# Side-chain changes in a minibinder against shikimate kinase

A methionine in a surface loop marked the site on the target, shikimate kinase from Bacteroidota. It lay between helices bearing a mixture of nonpolar and charged side chains. The binder, 73 residues long, met this surface with helices 1 and 2 and the loop joining them. All complexes described here were modelled, and every binding outcome was a prediction from those models rather than a measurement.

Target sequence: MAATQRIYITGFMGAGKSTVAPRVAKKLQYDCVDLDEQITTKLGMSVPAIFDVLGEPVFREEEKACLLESSRTTNIVISLGGGTLTQEDNLSRCLASGFLIYLKASAAFLAHRLSQSRQTRPLLFGPQGNMLEGAELEARIQHLLTQRKSVYERAHKTIEIDGVEATQVVKLVLDAVRHR

Starting binder: MRRLSRRELYRALLRRARRLVARLLERQARRARAGLSDDAPPPGDVTPEEVRRKARRMAGYMMAYEFRKEAAQ

Each step was made on the incumbent, the best design up to that point, and was compared with it. All changes were in the binder.

## 1. S5T, A22R and Q28F

The S5T/A22R/Q28F form was predicted to grip the target more tightly than the starting design. On helix 1, Q28 had rested against target P57 and V58. F28 kept that footing and extended it to target E61, while binder M58 gained target L54 and binder L24 lost target V58.

A phenyl ring offers a broad nonpolar face to proline, valine and the aliphatic stem of glutamate. F28 was thus the likeliest contributor, although it was not tested alone. Positions 5 and 22 had no lasting contact before or after. All three changes were carried forward.

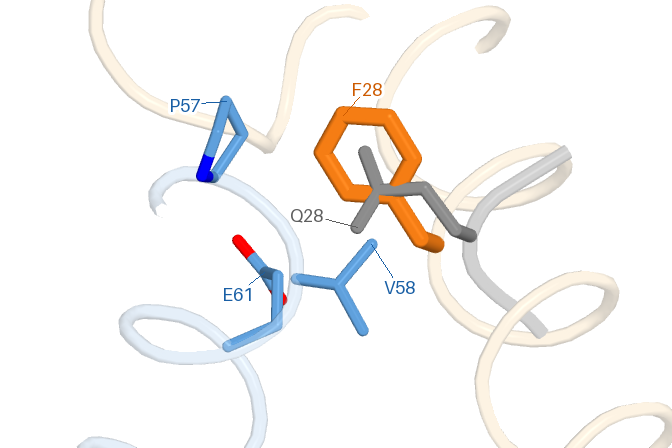
Q28F beside target P57, V58 and E61, with the old side chain in gray, the new one in orange and target residues in blue. Here and below, any dashes link polar atoms that lie close in one sampled model; some don't hold up in repeat predictions, and the text doesn't count them.

## 2. L25K, F28Y and R68K

Against the target, the L25K/F28Y/R68K form was predicted to perform worse than the incumbent. Y28 covered the same target residues as F28. Position 25 still only grazed target L54 and V58, and position 68 remained out of contact. Elsewhere, binder D39 gained target P57, but binder L24 and R57 no longer packed against target E62 and D52, respectively.

Adding a hydroxyl and a charge beside a nonpolar patch may have been unfavorable, though the contacts gave no clear cause. The changes were dropped.

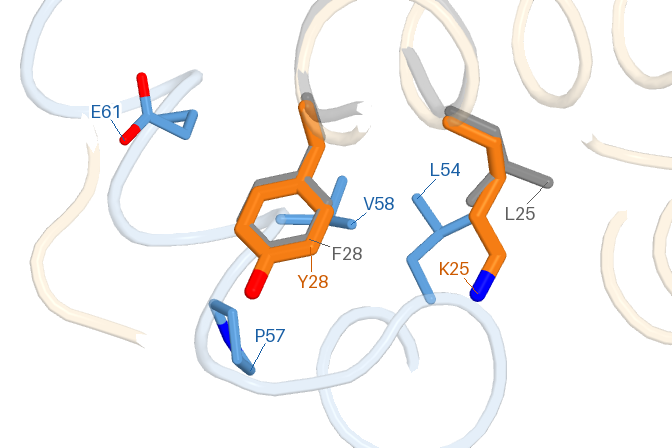
F28Y and L25K with target L54, P57, V58 and E61.

## 3. R31K, R57K and Y61I

Following R31K, R57K and Y61I, predicted binding was severely impaired, and the complex could not be modelled with confidence. In the incumbent, R31 on helix 1 formed a salt bridge with target E61, and R57 on helix 2 formed one with target D52. Binder Y61 lay across target M45, A49, D52 and V53 and hydrogen-bonded to that aspartate.

The lysines preserved charge, whereas isoleucine removed a wide, flat ring. That loss was a plausible cause, but it could not be separated from the others. The incumbent stayed.

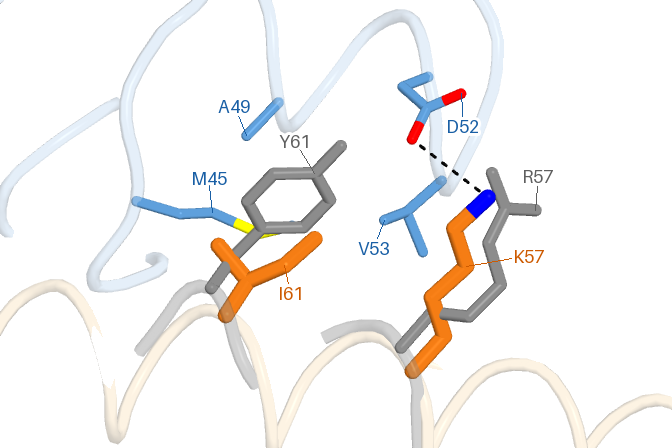
Y61I and R57K with target M45, A49, D52 and V53.

## 4. R27K, R31V and Y65H

Put simply, R27K, R31V and Y65H made the binder stick less tightly in the prediction. K27 preserved the salt bridge to target E62. V31 still touched target E61 but could not pair with its charge. On helix 2, Y65 had covered target G44 and M45, whereas the smaller H65 reached only the glycine. Binder R57 also lost its hydrogen bond to the target D52 backbone.

These small losses may have added up, with none clearly responsible. No change was kept.

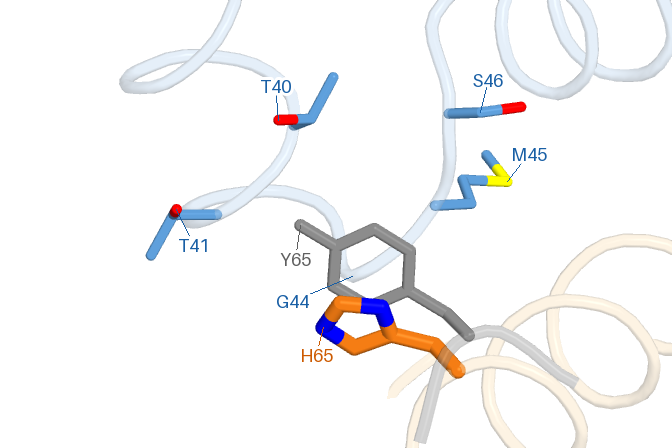
Y65H near target T40, T41, G44, M45 and S46.

## 5. F28I, D38E and M58L

The binder bearing F28I, D38E and M58L was predicted to underperform the incumbent by a wide margin. Its pose shifted. I28 retained only target V58, giving up P57 and E61. On helix 2, L58 kept target M45 but exchanged L54 for V53. In the loop, D38 had been near the like-charged target D89, and E38 instead brushed target E61. Binder R16 lost its hydrogen bond to the target K42 backbone.

Branched side chains probably fitted less well than the flat ring and flexible methionine they replaced. The variant was set aside.

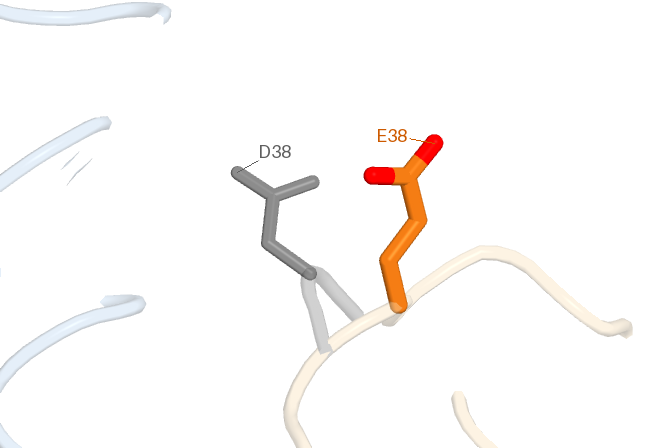
D38E, with the old binder laid onto the new pose and no target residue close enough to be drawn.

## 6. L20D, R31S and S37E

The L20D/R31S/S37E variant gave roughly the same predicted affinity as the incumbent. L20 on helix 1 had packed against target L43, which D20 only skimmed. S31 replaced the salt bridge to target E61 with a hydrogen bond, while the loop lost the hydrogen bond from S37 to that same glutamate. Binder R23 gained a salt bridge to target E62, and binder M58 moved from target L54 to L43.

The new contacts may have offset the losses, and the R31 salt bridge appeared dispensable in this setting. The incumbent was retained.

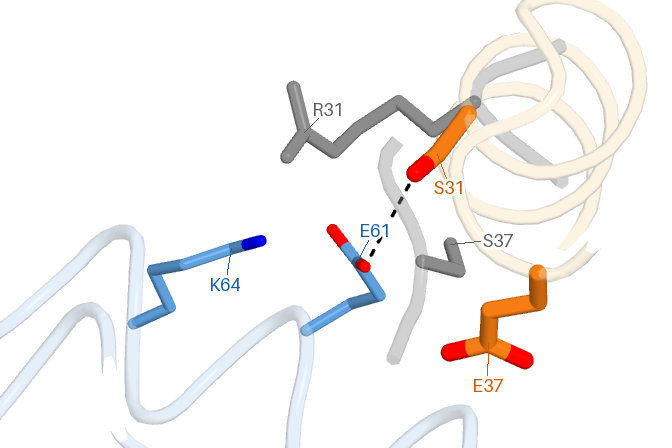
R31S and S37E with target E61 and K64.

## 7. R68I

The R68I form was predicted to grip the target far less tightly. No reliable pose emerged, although R68, late in helix 2, had made no persistent contact with the target.

The contacts therefore did not explain the result. Lysine here had also been part of a weaker variant in step 2, so the arginine may have mattered indirectly. It stayed in place.

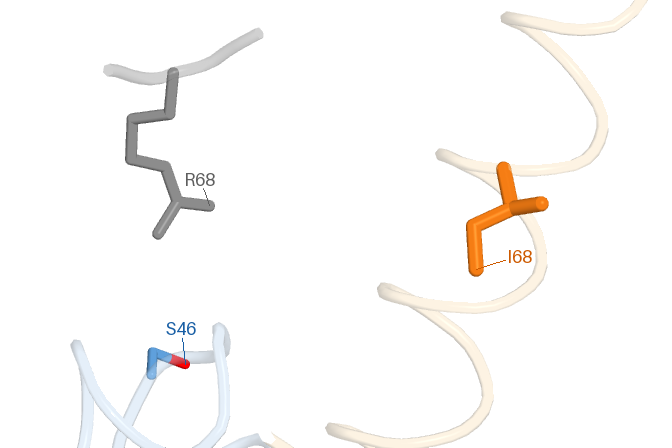
R68I near target S46, with the variant laid onto the earlier design's pose.

## 8. A40Y, M58F and Y61T

Against the target, the A40Y/M58F/Y61T form was predicted to perform much worse than the incumbent. Its placement was too uncertain to assign contacts. Previously, A40 in the loop had just reached target P57, M58 had lain against target M45 and L54, and Y61 had spanned target M45, A49, D52 and V53.

As in step 3, a small β-branched residue had replaced the ring at position 61, possibly leaving that patch uncovered. Crowding by the new aromatics was also possible. All three changes were discarded.

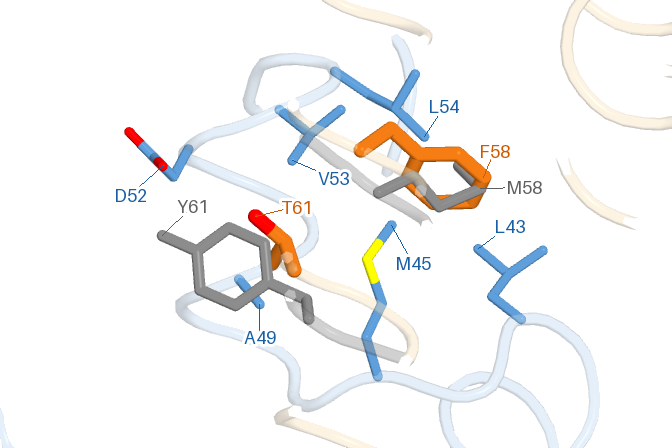
Y61T and M58F with target L43, M45, A49, D52, V53 and L54, the variant laid onto the earlier design's pose.

## 9. D39F

Following D39F, the complex showed improved predicted binding. D39, in the loop, had lacked a stable partner, whereas F39 settled against target E56, P57 and R60. Binder V21 gained target L54, and binder D38 was no longer close to the like-charged target D89.

Because the change was made alone, the gain belonged to it. The ring probably covered the proline and the nonpolar stems of its charged neighbors, and removing a carboxylate near an acidic surface may also have helped. This design became the incumbent.

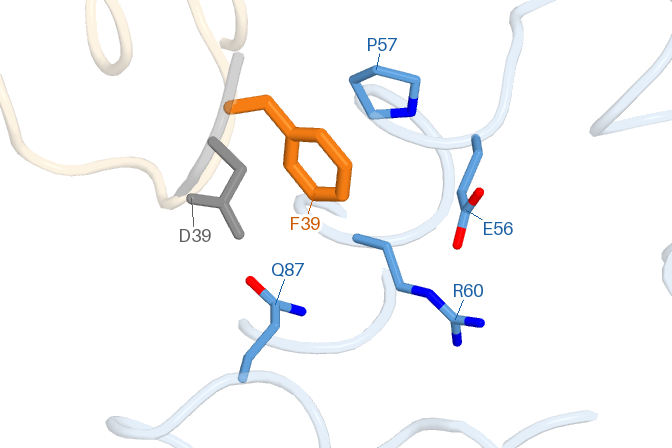
D39F with target E56, P57, R60 and Q87.

## 10. S37Y, F39R and K54W

Put simply, S37Y, F39R and K54W were predicted to make the binder stick far less tightly. The modelling yielded no dependable pose. The changes removed the hydrogen bond from S37 to target E61, the ring of F39, and the lysine on helix 2 that had leaned on target V53.

Arginine at 39 may have covered target P57 poorly and been repelled by target R60, and either bulky aromatic could have hindered docking. The incumbent stood.

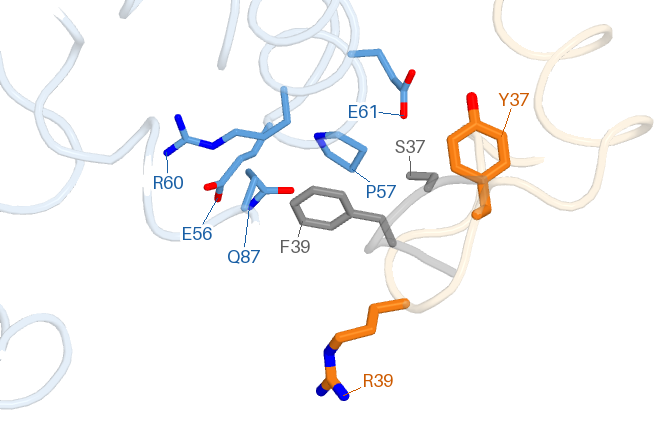
F39R and S37Y with target E56, P57, R60, E61 and Q87.

## 11. R27N

The binder bearing R27N was predicted to perform much like the incumbent. Asparagine, short and neutral, lost the salt bridge to target E62 and found no other partner. Binder R23 also ceased to sit near the like-charged target K42.

The salt bridge apparently contributed little overall, as is common for solvent-exposed ion pairs, or its loss was balanced by reduced repulsion. R27 was kept.

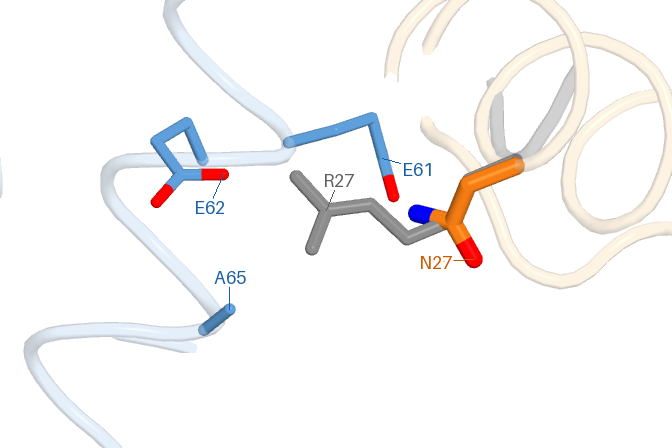
R27N near target E61, E62 and A65.

## 12. R23A, R27P and F28H

The R23A/R27P/F28H variant showed a loss of predicted affinity. A23 removed the positive charge near target K42, and P27 gave up the salt bridge to target E62. H28 touched target V58 and E61 and hydrogen-bonded to the latter, but left target P57. Binder V21 lost target L54.

Given step 11, the missing salt bridge was an unlikely explanation. Proline may have strained helix 1, and the smaller, polar ring covered less of the nonpolar patch. The changes were not adopted.

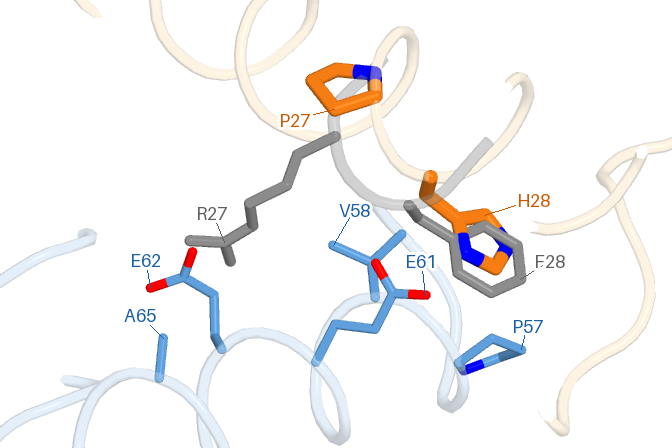
F28H and R27P with target P57, V58, E61, E62 and A65.

## 13. R23Y, Y61F and Y65R

The R23Y/Y61F/Y65R form was predicted to grip the target more tightly than the incumbent. Y23 made no steady contact but removed the like-charge pairing with target K42. F61 stayed on target M45 and A49 while losing V53 and D52, including the hydrogen bond. R65 traded packing on target G44 and M45 for hydrogen bonds to target T41 and the backbone of T40. Binder M58 shifted from target L54 to L43, and binder R57 kept only its salt bridge among its contacts with target D52.

The hydroxyl at 61 was evidently dispensable here, and arginine's long reach and hydrogen-bond donors seemed suited to the threonines. Credit could not be divided, and all three changes were carried forward.

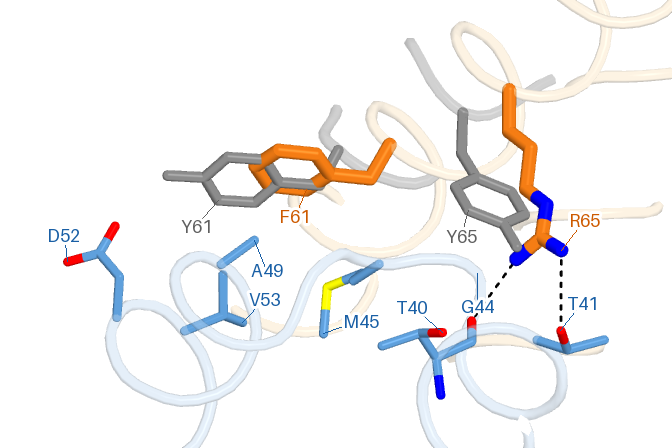
Y61F and Y65R with target T40, T41, G44, M45, A49, D52 and V53.

## 14. R16Y, R27E and F61H

Against the target, the R16Y/R27E/F61H form fared worse than the incumbent in the prediction. On helix 1, Y16 lost the hydrogen bond to the target K42 backbone, and E27 could not pair with target E62. H61 still lay on target M45 and A49. Binder L24, F39 and M58 lost their packing against target E62, E56 and L43, respectively.

A more polar ring on the methionine, an added acid near an acidic helix and the lost hydrogen bond could each have contributed. The incumbent was unchanged.

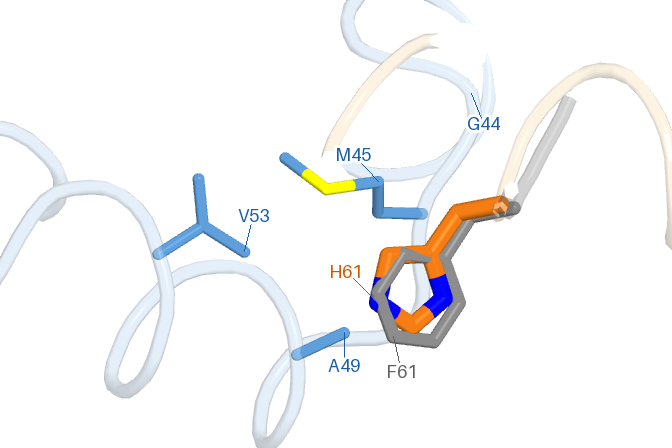
F61H with target G44, M45, A49 and V53.

## 15. L20I, L25M and K54F

Following L20I, L25M and K54F, the modelled complex showed greatly impaired binding. I20 remained marginal, near target K42 and L43, and M25 lost the light contact with target L54 and V58. F54 packed on target V53 as the lysine had. Binder M58 lost target L43, while binder L24 gained target V58 and binder F61 gained target V53.

These modest differences did not account for so large a drop. As in step 10, an aromatic had replaced K54, which raised suspicion without isolating a cause. None of the changes was retained.

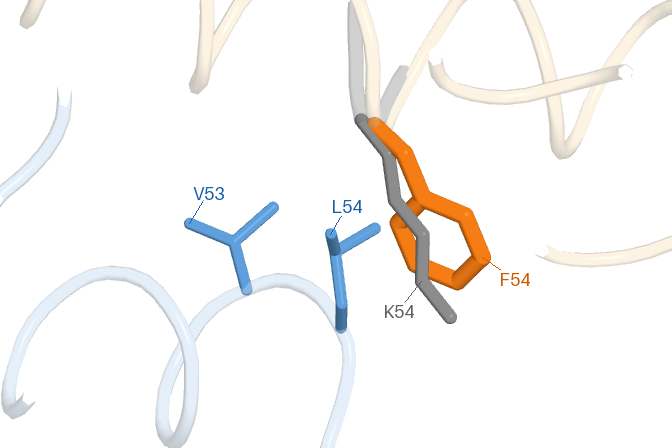
K54F with target V53 and L54.

## 16. L36Q

Put simply, L36Q left the binder sticking about as before in the prediction. L36, in the loop, had only grazed target K64, and Q36 made no sustained contact.

The position seemed peripheral enough to accept either a nonpolar or a polar side chain. The incumbent kept its leucine.

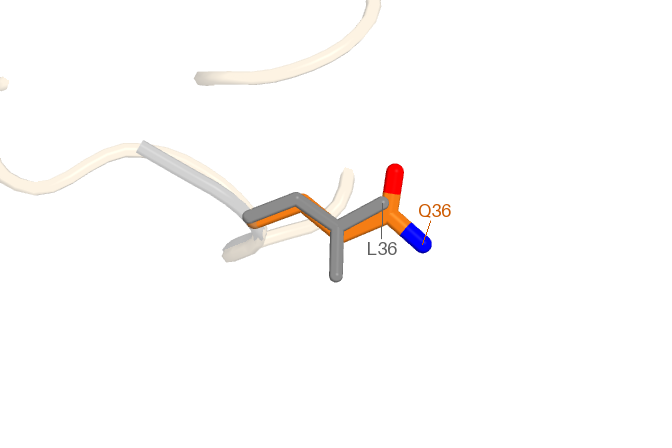
L36Q, with no target residue close enough to be drawn.

## 17. L24K, K54F and M62V

The binder bearing L24K, K54F and M62V was predicted to fall far short of the incumbent. It could not be placed on the target with confidence. L24 on helix 1 had packed against target L43 and E62, K54 had rested on target V53, and M62 on helix 2 had lightly touched target L43 and G44.

Burying a lysine against target L43 would probably have been costly. However, K54F had already accompanied a large drop in step 15, so L24K could not be singled out. The changes were dropped.

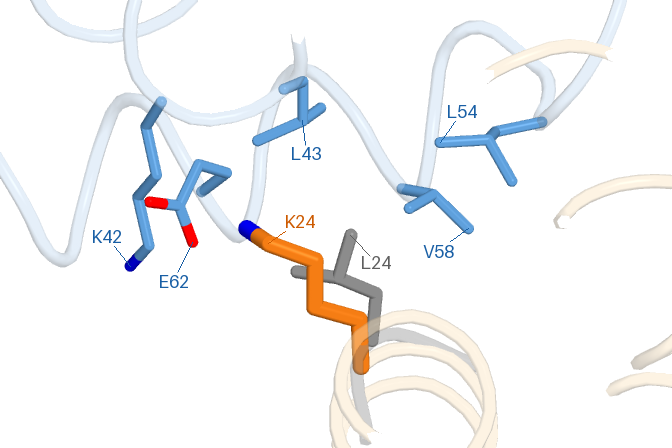
L24K with target K42, L43, L54, V58 and E62, the variant laid onto the earlier design's pose.

## The best design

The design from step 13 was the best overall, carrying S5T, A22R, R23Y, Q28F, D39F, Y61F and Y65R. Its predicted binding was far better than that of the starting design, and its interface was modelled with confidence.

Final binder: MRRLTRRELYRALLRRARRLVRYLLERFARRARAGLSDFAPPPGDVTPEEVRRKARRMAGFMMAREFRKEAAQ

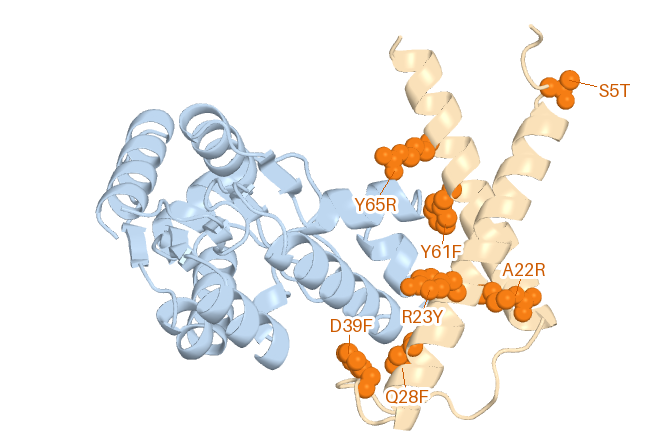
The whole final complex, with the target in pale blue, the binder in pale orange and side chains that differ from the start as orange spheres.

## What the predictions favored at this site

The predictions favored nonpolar rings over two target patches. Around target P57, binder F28 covered the proline with V58 and E61, and binder F39 covered it with E56 and R60. Only F39 was established by a change made alone, but variants with tyrosine, isoleucine or histidine at 28 were all predicted to be weaker. Over target M45 and A49, binder position 61 was best served by phenylalanine or tyrosine. Histidine there accompanied a predicted loss, and isoleucine or threonine a large one. Between the patches, binder L24 and M58 supplied aliphatic cover for target L43.

At the rim, the favored design used arginines: binder R16 to the target K42 backbone, R65 to target T41 and the T40 backbone, and R57 to target D52. The salt bridges from binder R27 and R31 to target E62 and E61 seemed less important, and binder position 36 tolerated a polar residue.

The predictions argued against replacing binder R68, despite its lack of contacts. With less certainty, since these changes came in groups, they also disfavored aromatics at binder position 54, leucine or phenylalanine at 58, a positive charge at 24 or 39, and proline within helix 1.